# Substitutions in a nanobody against a DUF1801 domain-containing protein

Target, a DUF1801 domain-containing protein from unclassified Roseibium: MKEETQSDEIYGHYAPPVRQRLLQLRRLILETARKNAAVGDLQETLKWGQPSFMTVKPKTGTTIRIDKDKSEVSDVVLFVHCQTSLVSEWRVLYPHLCFGGNRSVHFRADEPLPEAEISQMVSMALRYHLYKAPRTVS

Starting nanobody, numbered sequentially rather than by an antibody scheme: QVQLQESGGGLVQPGGSLRLSCIASGRIPSDSAMGWFRQVPGKERTFVSGISLSDDSTYYVNSVKGRFTISRDRAKNTVYLQMNSLKPEDTAVYYCAAGNAESDDYYWGQGTQVTVSS

Computed backbone of the complex, before any changes:
């Protein structure tokens, strides 16, 4: 109902091959969150037209954004905040994937998504403040 | 520091057109977007359309795709929203905004009323 109407408003304007892949990424992000008890449900919204997934209450991780890619080498992209260490960590774990700067990982829409790798990367992003926050010495 | 001023709202009949303008004063970072949100009384502001200031990528919600066109004039630091084939459900206060996808803090204009009479 509300989720279905919001999904059409958010995703309906993408061309079908790209839209299909973005919806696959969406499913992986939501499923990864549900499988992690500390994360719970995500708030899905738009950030300047980009579908975005935010951890709320508690804020356990950093926001994930997905979008079509303007690059000629990929069709879809997943973004994280450029000040995180996530992309540098992902480059070590998955040197075969295509990354951009400190903020993105890129995929072709006409190839199968690497779901295991994406689920791992998404789990790292959604729990970023749980494993990267140093313990405060009191 | 950054001030946004909208103009171009008004009353039109269904099927009509309006062109909204938003002039920015002050420095807007190059990694920002500018764009338009709208608000119906009793509801939250919702994103309508945006343009990236770094590469001119444009974004639309599905309900306005094909009817609205966002553009900008870099020399005048102005963003436009051409609204064609207007429908009664487009009736709202339209706000110009500037910000980026990694921040929750935006600059806002004062809003301009668009009314589409049925």
């Amino acid at each position: 109902m509300k989720e279905e109407t919001q999904s059409d408003e958010i995703y309906g304007h993408y061309a079908p091959p790209v839209r299909q892949r973005l919806l696959q990424l969406r499913r992986l992000i939501l499923e990864t969150a549900r499988k992690n008890a500390a994360v719970g449900d995500l708030q899905e919204t738009l950030k300047w037209g980009q579908p975005s997934f935010m951890t709320v209450k508690p804020k356990t991780g950093t926001t994930i954004r997905i979008d079509k890619d303007k690059s000629e080498v990929s069709d879809v992209v997943l973004f994280v905040h450029c000040q995180t260490s996530l992309v540098s960590e992902w480059r070590v774990l998955y040197p075969h994937l295509c990354f951009g700067g400190n903020r993105s990982v890129h995929f072709r829409a006409d190839e199968p998504l690497p779901e295991a790798e994406i689920s791992q990367m998404v789990s790292m992003a959604l729990r970023y403040h749980l494993y990267k926050a140093p313990r405060t010495v009191s | 520091q950054v001030q946004l001023q909208e103009s171009g709202g008004g009353l039109v009949q269904p099927g009509g057109s309006l062109r909204l303008s938003c002039i920015a004063s002050g420095r807007i970072p190059s990694d920002s977007a500018m764009g338009w949100f709208r608000q119906v009384p009793g509801k939250e502001r919702t994103f309508v359309s945006g343009i990236s200031l770094s590469d001119d990528s444009t974004y639309y919600v599905n309900s306005v795709k094909g009817r609205f066109t966002i553009s900008r004039d870099r020399a005048k630091n102005t963003v436009y929203l051409q609204m064609n084939s207007l429908k009664p459900e487009d009736t709202a206060v339209y706000y110009c905004a500037a910000g980026n996808a990694e921040s929750d803090d935006y600059y806002w204009g004062q809003g301009t009323q668009v009314t589409v009479s049925s």

Every structure described here, and every gain or loss in binding, is a computational estimate rather than a measurement.

## E102N

Is E102N predicted to enhance affinity, reduce it or leave it alone?

Reduce it, by a large margin. In the starting design, E102 in the binder's CDR3 forms salt bridges with target R65 and R103, rests against H81 and hydrogen-bonds to the backbone of C82. Asparagine manages only a hydrogen bond to R65, and binder Y60 loses its backbone hydrogen bond to target H13. The two arginines probably need a negatively charged partner.

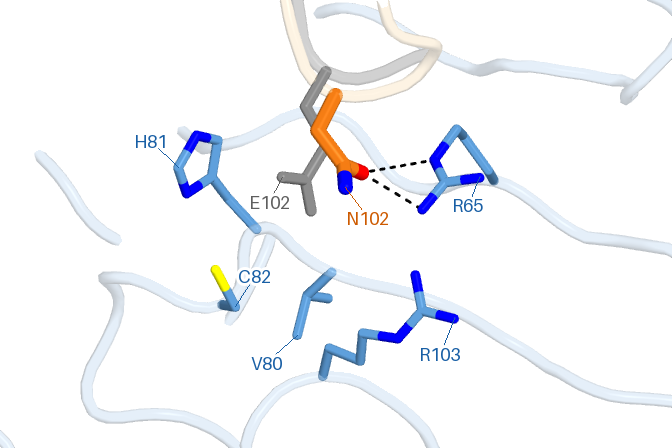
E102N, with the old side chain gray, the new one orange, and target R65, H81, C82 and R103 among the residues in blue. Here and below, any dashes link polar atoms that lie close in one sampled model; the text goes by what most predictions agree on, which may be fewer bonds.

## E102I

Does E102I give better predicted affinity than the incumbent, still the starting design?

No, far poorer. The variant cannot be placed reliably on the target. Isoleucine offers neither charge nor side-chain hydrogen bonds, which plausibly makes it a poor neighbour for the target's arginines.

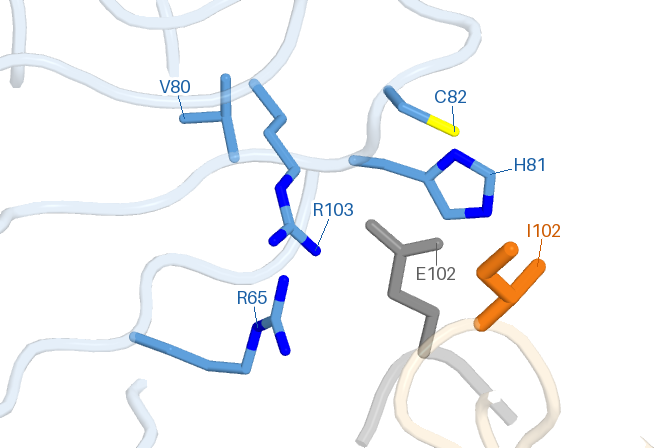
E102I beside target R65, V80, H81, C82 and R103.

## A98Y

Does A98Y favour or disfavour modelled binding?

It favours it, and the variant becomes the incumbent. This CDR3 position only grazes target W48, as either alanine or tyrosine. Elsewhere, binder D55 gains contact with target K70, while binder A97 eases off W48. The benefit may be indirect, since the tyrosine's own contacts do not explain it.

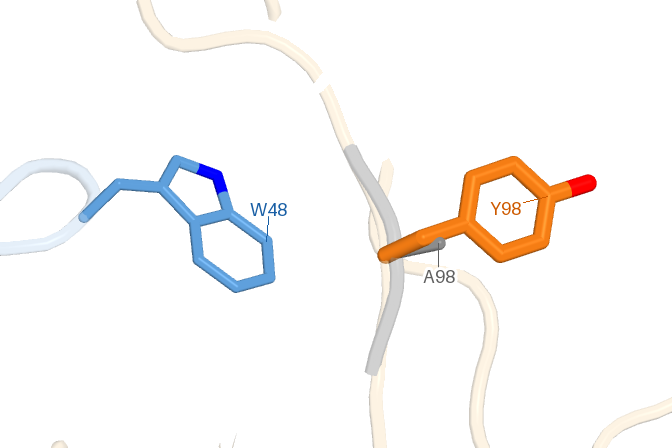
A98Y near target W48.

## D55Y

Would D55Y be expected to hurt the binder's grip?

Yes, severely. D55 in the binder's CDR2 lies against target K70, whereas the tyrosine variant has no dependable bound arrangement. A small acid probably suits that lysine better than a bulky, neutral ring does.

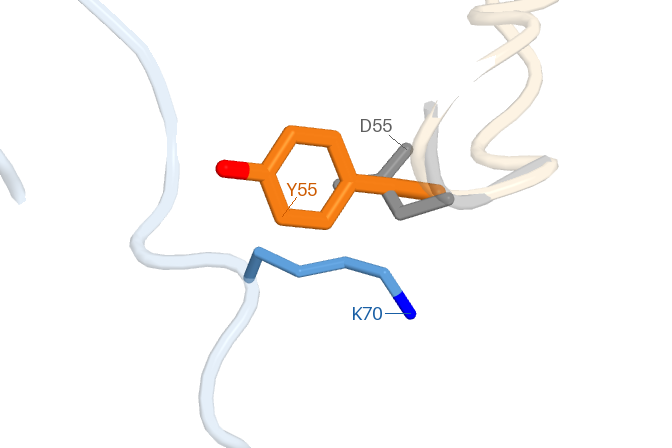
D55Y near target K70, with the variant overlaid on the earlier design's pose.

## Y59L

Y59L: keep or toss, going by predicted binding?

Toss; it worsens greatly. Binder Y59, in CDR2, lies across target G49, Q50 and D67 and hydrogen-bonds to D67. With leucine, the binder's placement becomes uncertain. The missing ring, the missing hydroxyl or both could be responsible.

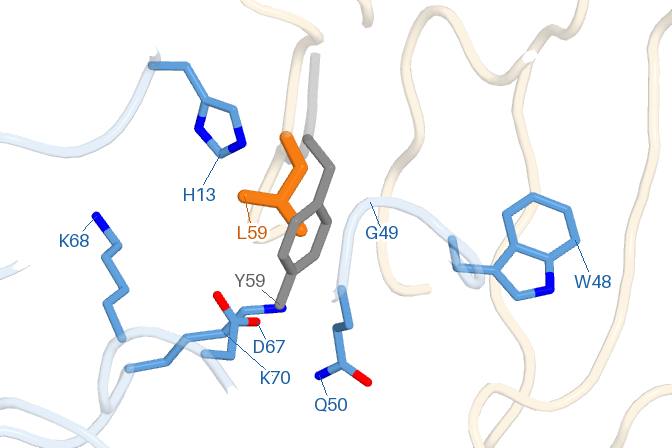
Y59L among target residues including G49, Q50, D67 and K68.

## S103K

Does S103K count as enhancing, reducing or neutral for computed affinity?

Enhancing, so it joins A98Y in the incumbent. Binder S103, in CDR3, makes a backbone hydrogen bond to target K47, while the lysine has no lasting target contact. The gains lie elsewhere: binder T58 forms a backbone hydrogen bond to target K68, binder Y59 also meets K68, and binder A97 returns to target W48. The lysine may help by changing how the binder sits.

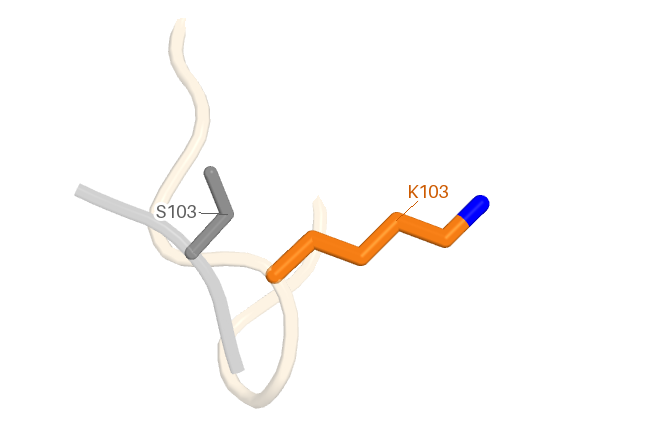
S103K, with no target residue close enough to draw.

## A101I

Is A101I predicted to bind better than the incumbent?

No, more weakly. Binder A101, in CDR3, touches target K47 and W48, and isoleucine extends that reach to Q50 and R65. Binder D55 also gains a salt bridge to target K70. However, binder Y59 loses target K68, binder A97 loses W48, and binder E102 loses its hydrogen bond to the target's C82 backbone. The added bulk seems to make contacts at the expense of others.

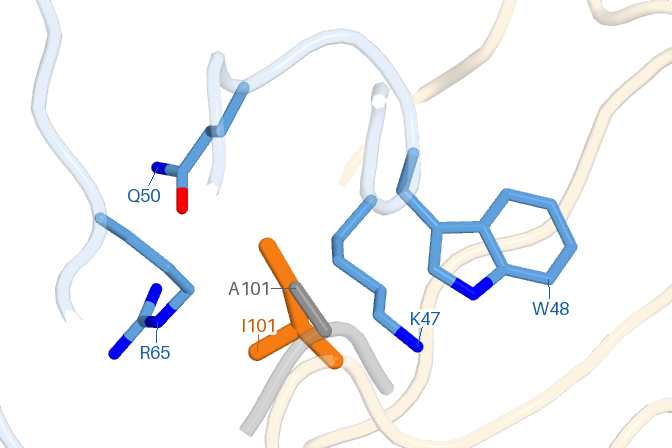
A101I beside target K47, W48, Q50 and R65.

## T58Y+D104W

Does T58Y+D104W work for or against predicted binding?

Strongly against. In the incumbent, binder T58 makes a backbone hydrogen bond to target K68, and binder D104, in CDR3, forms a salt bridge with target K47. The variant yields no trustworthy complex. Losing that charge pair is a plausible cause, but the two substitutions cannot be judged separately.

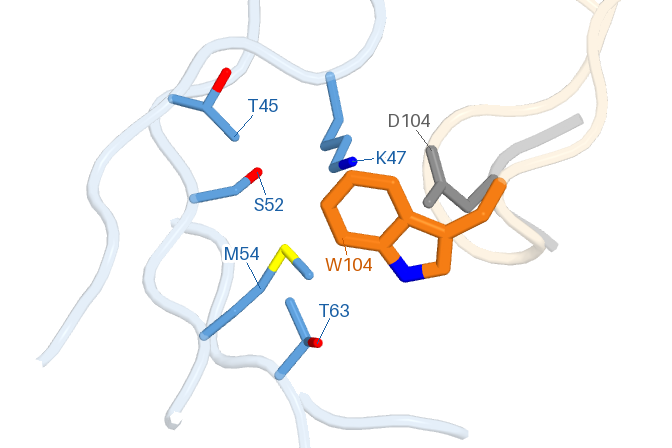
D104W near target T45, K47, S52, M54 and T63, with the variant overlaid on the earlier design's pose.

## G99M+E102R

Would G99M+E102R loosen the binder's modelled hold?

Yes, and the binder also sits differently. In the incumbent's CDR3, G99 skims target W48, while E102 engages target H81, C82 and R103. In the variant, M99 rests on target E89 and R102 only brushes target Q120. Reversing the charge may drive the loop from the target's arginines, though the methionine could contribute too.

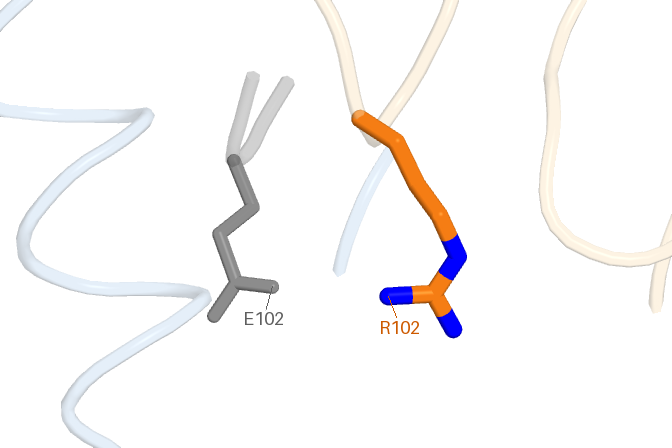
E102R, with the old binder overlaid on the new pose and no target residue close enough to draw.

## D55S

Is D55S one to keep or toss, on computed binding?

Toss; it falls sharply. In the incumbent, binder D55 makes a backbone hydrogen bond to target K70, but with serine no convincing placement emerges. Since small serine and large tyrosine both fare badly, the lost negative charge is a likelier explanation than size.

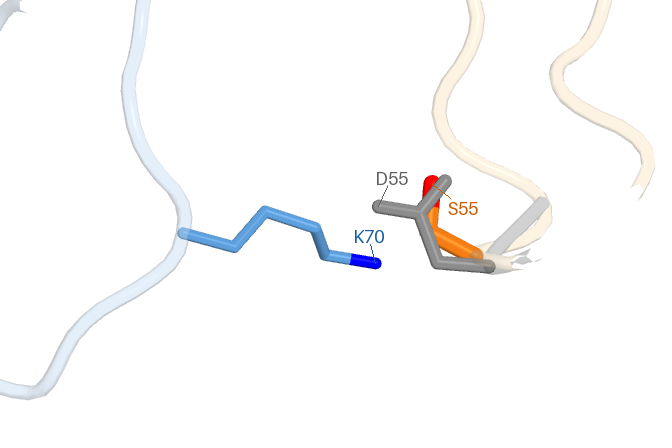
D55S near target K70, with the variant overlaid on the earlier design's pose.

## A33F+S57T

Where does A33F+S57T fall for predicted affinity: enhancing, reducing or neutral?

Enhancing, and both substitutions enter the incumbent. Binder position 33, in CDR1, contacts target W48 before and after, while position 57, in CDR2, stays at the fringe of target K68 and K70. Binder Y59 trades target K68 for Q50, and binder A97 and A101 lose contact with target W48 and K47, respectively. An aromatic ring against tryptophan is an appealing explanation, but neither substitution is tested alone.

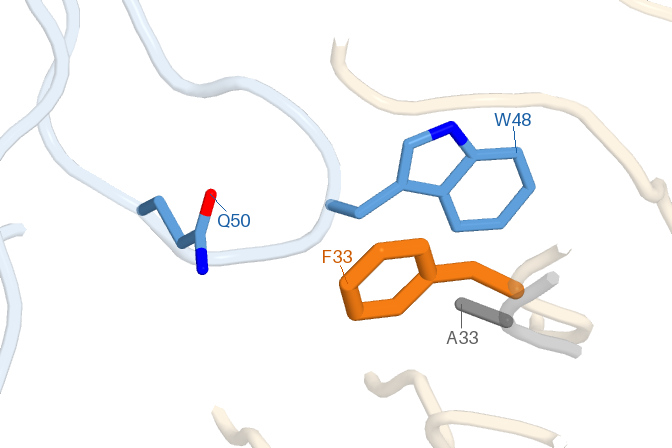
A33F beside target W48 and Q50.

## G35I

Does G35I improve on the incumbent's computed affinity?

No, it is far poorer. Binder G35, in CDR1, has only glancing contact with target W48, and the isoleucine variant cannot be positioned with confidence. A branched side chain may crowd the space around the tryptophan or disturb the nanobody's own fold.

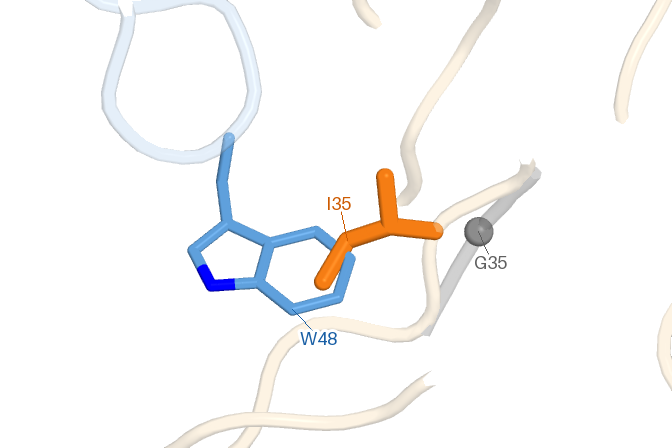
G35I near target W48, with the variant overlaid on the earlier design's pose.

## M34G+T57E

Is M34G+T57E expected to favour binding or disfavour it?

Disfavour it. Binder E57 turns a marginal contact with target K68 into a salt bridge, and binder A97 regains target W48. Position 34, in the binder's CDR1, hardly reaches W48 in either form. These contacts do not explain the decline. Methionine here usually supports a nanobody's core, so glycine may destabilise it, but the trial does not isolate that effect.

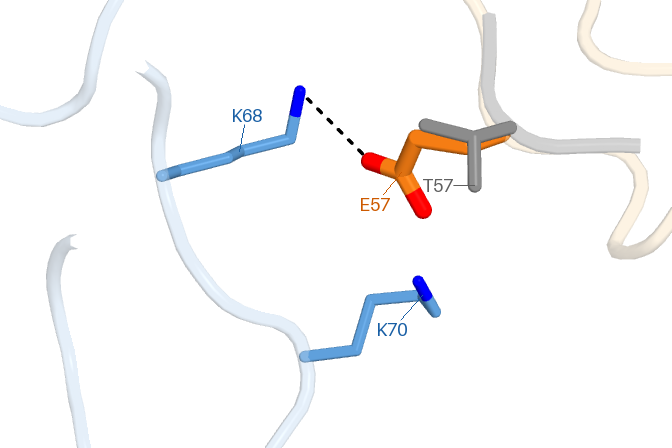
T57E beside target K68 and K70.

## Y59Q+E102D

Would Y59Q+E102D weaken the predicted grip on the target?

Yes, greatly. Binder Q59 still touches target G49 and hydrogen-bonds to D67, adding a bond to K68, but lacks tyrosine's close fit against Q50 and D67. Binder D102 retains the salt bridges to target R65 and R103 and the contact with H81, but no longer reaches C82. Binder N62 gains contact with target H13. Preserving charge and hydrogen bonds is apparently not enough, and shape or reach may matter at one or both positions.

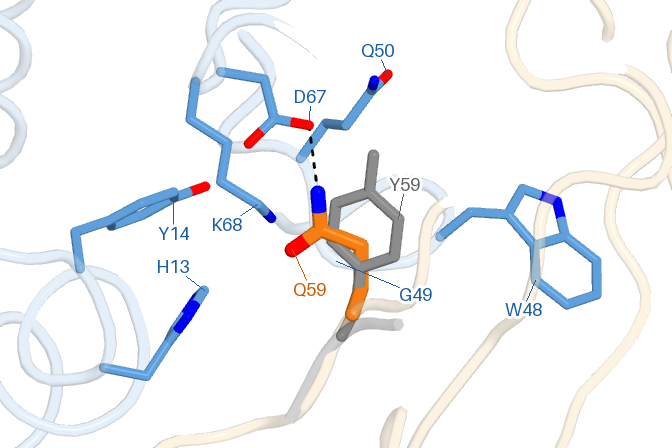
Y59Q among target residues including G49, Q50, D67 and K68.

## Y59F+A97L

Y59F+A97L: keep or toss, as far as modelled binding goes?

Toss; it becomes much worse, and the bound arrangement is uncertain. Phenylalanine lacks the hydroxyl that binder Y59 can offer target D67, while leucine enlarges binder A97, a CDR3 residue at the edge of target W48. A lost hydrogen bond, crowding or both could account for the result.

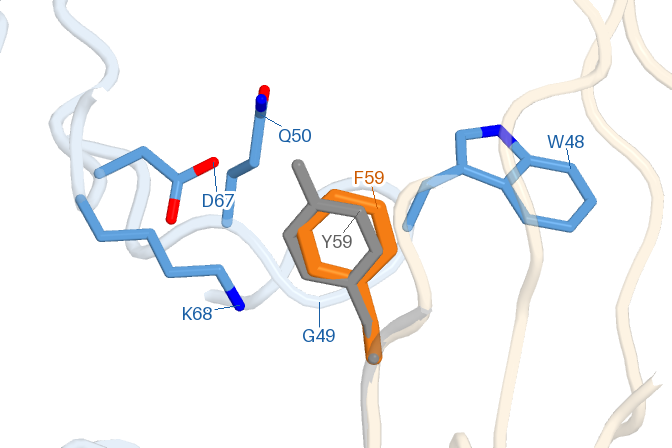
Y59F near target W48, G49, Q50, D67 and K68, with the variant overlaid on the earlier design's pose.

## E102Y

Is the computed effect of E102Y affinity-enhancing, affinity-reducing or neutral?

Strongly affinity-reducing. Binder Y102 lies against target R65 and H81 and hydrogen-bonds to R65, but gives up glutamate's salt bridges to R65 and R103 and its contact with C82. As with asparagine, a neutral hydrogen bond seems a poor replacement for charge pairing.

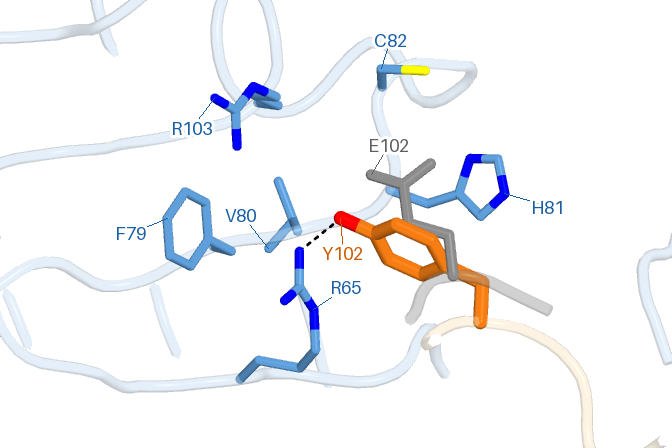
E102Y among target residues including R65, H81, C82 and R103.

## A101G

Does A101G give higher predicted affinity than the incumbent has?

No, lower. Binder A101 now rests against target R65, whereas glycine only skirts K47, W48 and R65. Removing the methyl group may cost that contact and loosen the loop. With isoleucine also unfavourable, a small side chain appears to fit best.

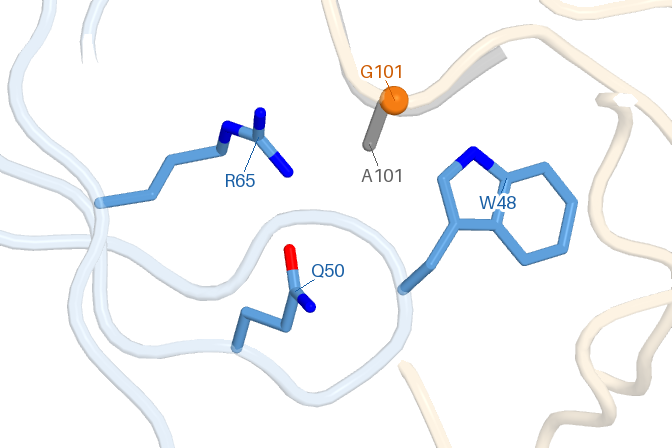
A101G near target W48, Q50 and R65.

## A33F+S57T+A98Y+S103K

Which design comes out best?

The one carrying A33F+S57T+A98Y+S103K. It is predicted to bind far better than the starting nanobody, and its interface is modelled with confidence.

Final sequence: QVQLQESGGGLVQPGGSLRLSCIASGRIPSDSFMGWFRQVPGKERTFVSGISLSDDTTYYVNSVKGRFTISRDRAKNTVYLQMNSLKPEDTAVYYCAYGNAEKDDYYWGQGTQVTVSS

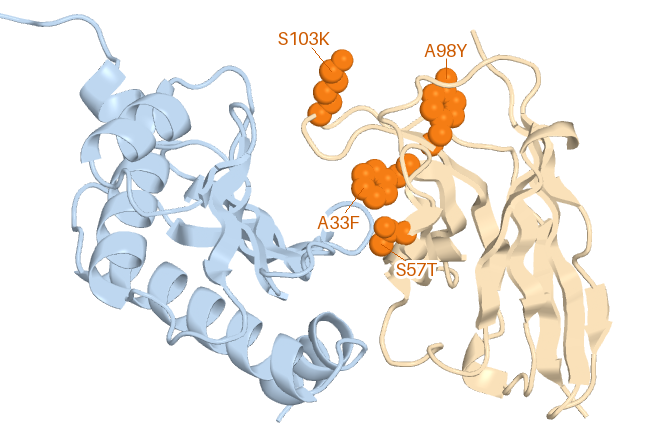
The whole final complex, with the target pale blue, the binder pale orange and the side chains of A33F+S57T+A98Y+S103K as orange spheres.

What does this target want from a binder?

The predictions favour an aromatic surround for target W48, supplied by binder F33, F37, F47 and Y106. They also favour acids facing the target's basic residues: binder E102 with target R65 and R103, binder D55 with target K70, and binder D104 with target K47, though D104 is changed only in a pair. Tyrosine is preferred at binder position 59, where it covers target G49 and Q50 and hydrogen-bonds to D67. Binder framework residues Y60, V61, N62, S63 and K65 meet target D8, E9, G12 and H13, largely through hydrogen bonds, but no trial tests them.

The predicted gains leave the acids and Y59 in place. They come from A98Y and S103K, which have little direct contact with the target, and from A33F+S57T as a pair. The predictions argue against neutralising binder D55 or E102, replacing Y59, adding bulk at G35, or making A101 larger or smaller. A new contact is no assurance of better predicted binding when it disturbs those already there.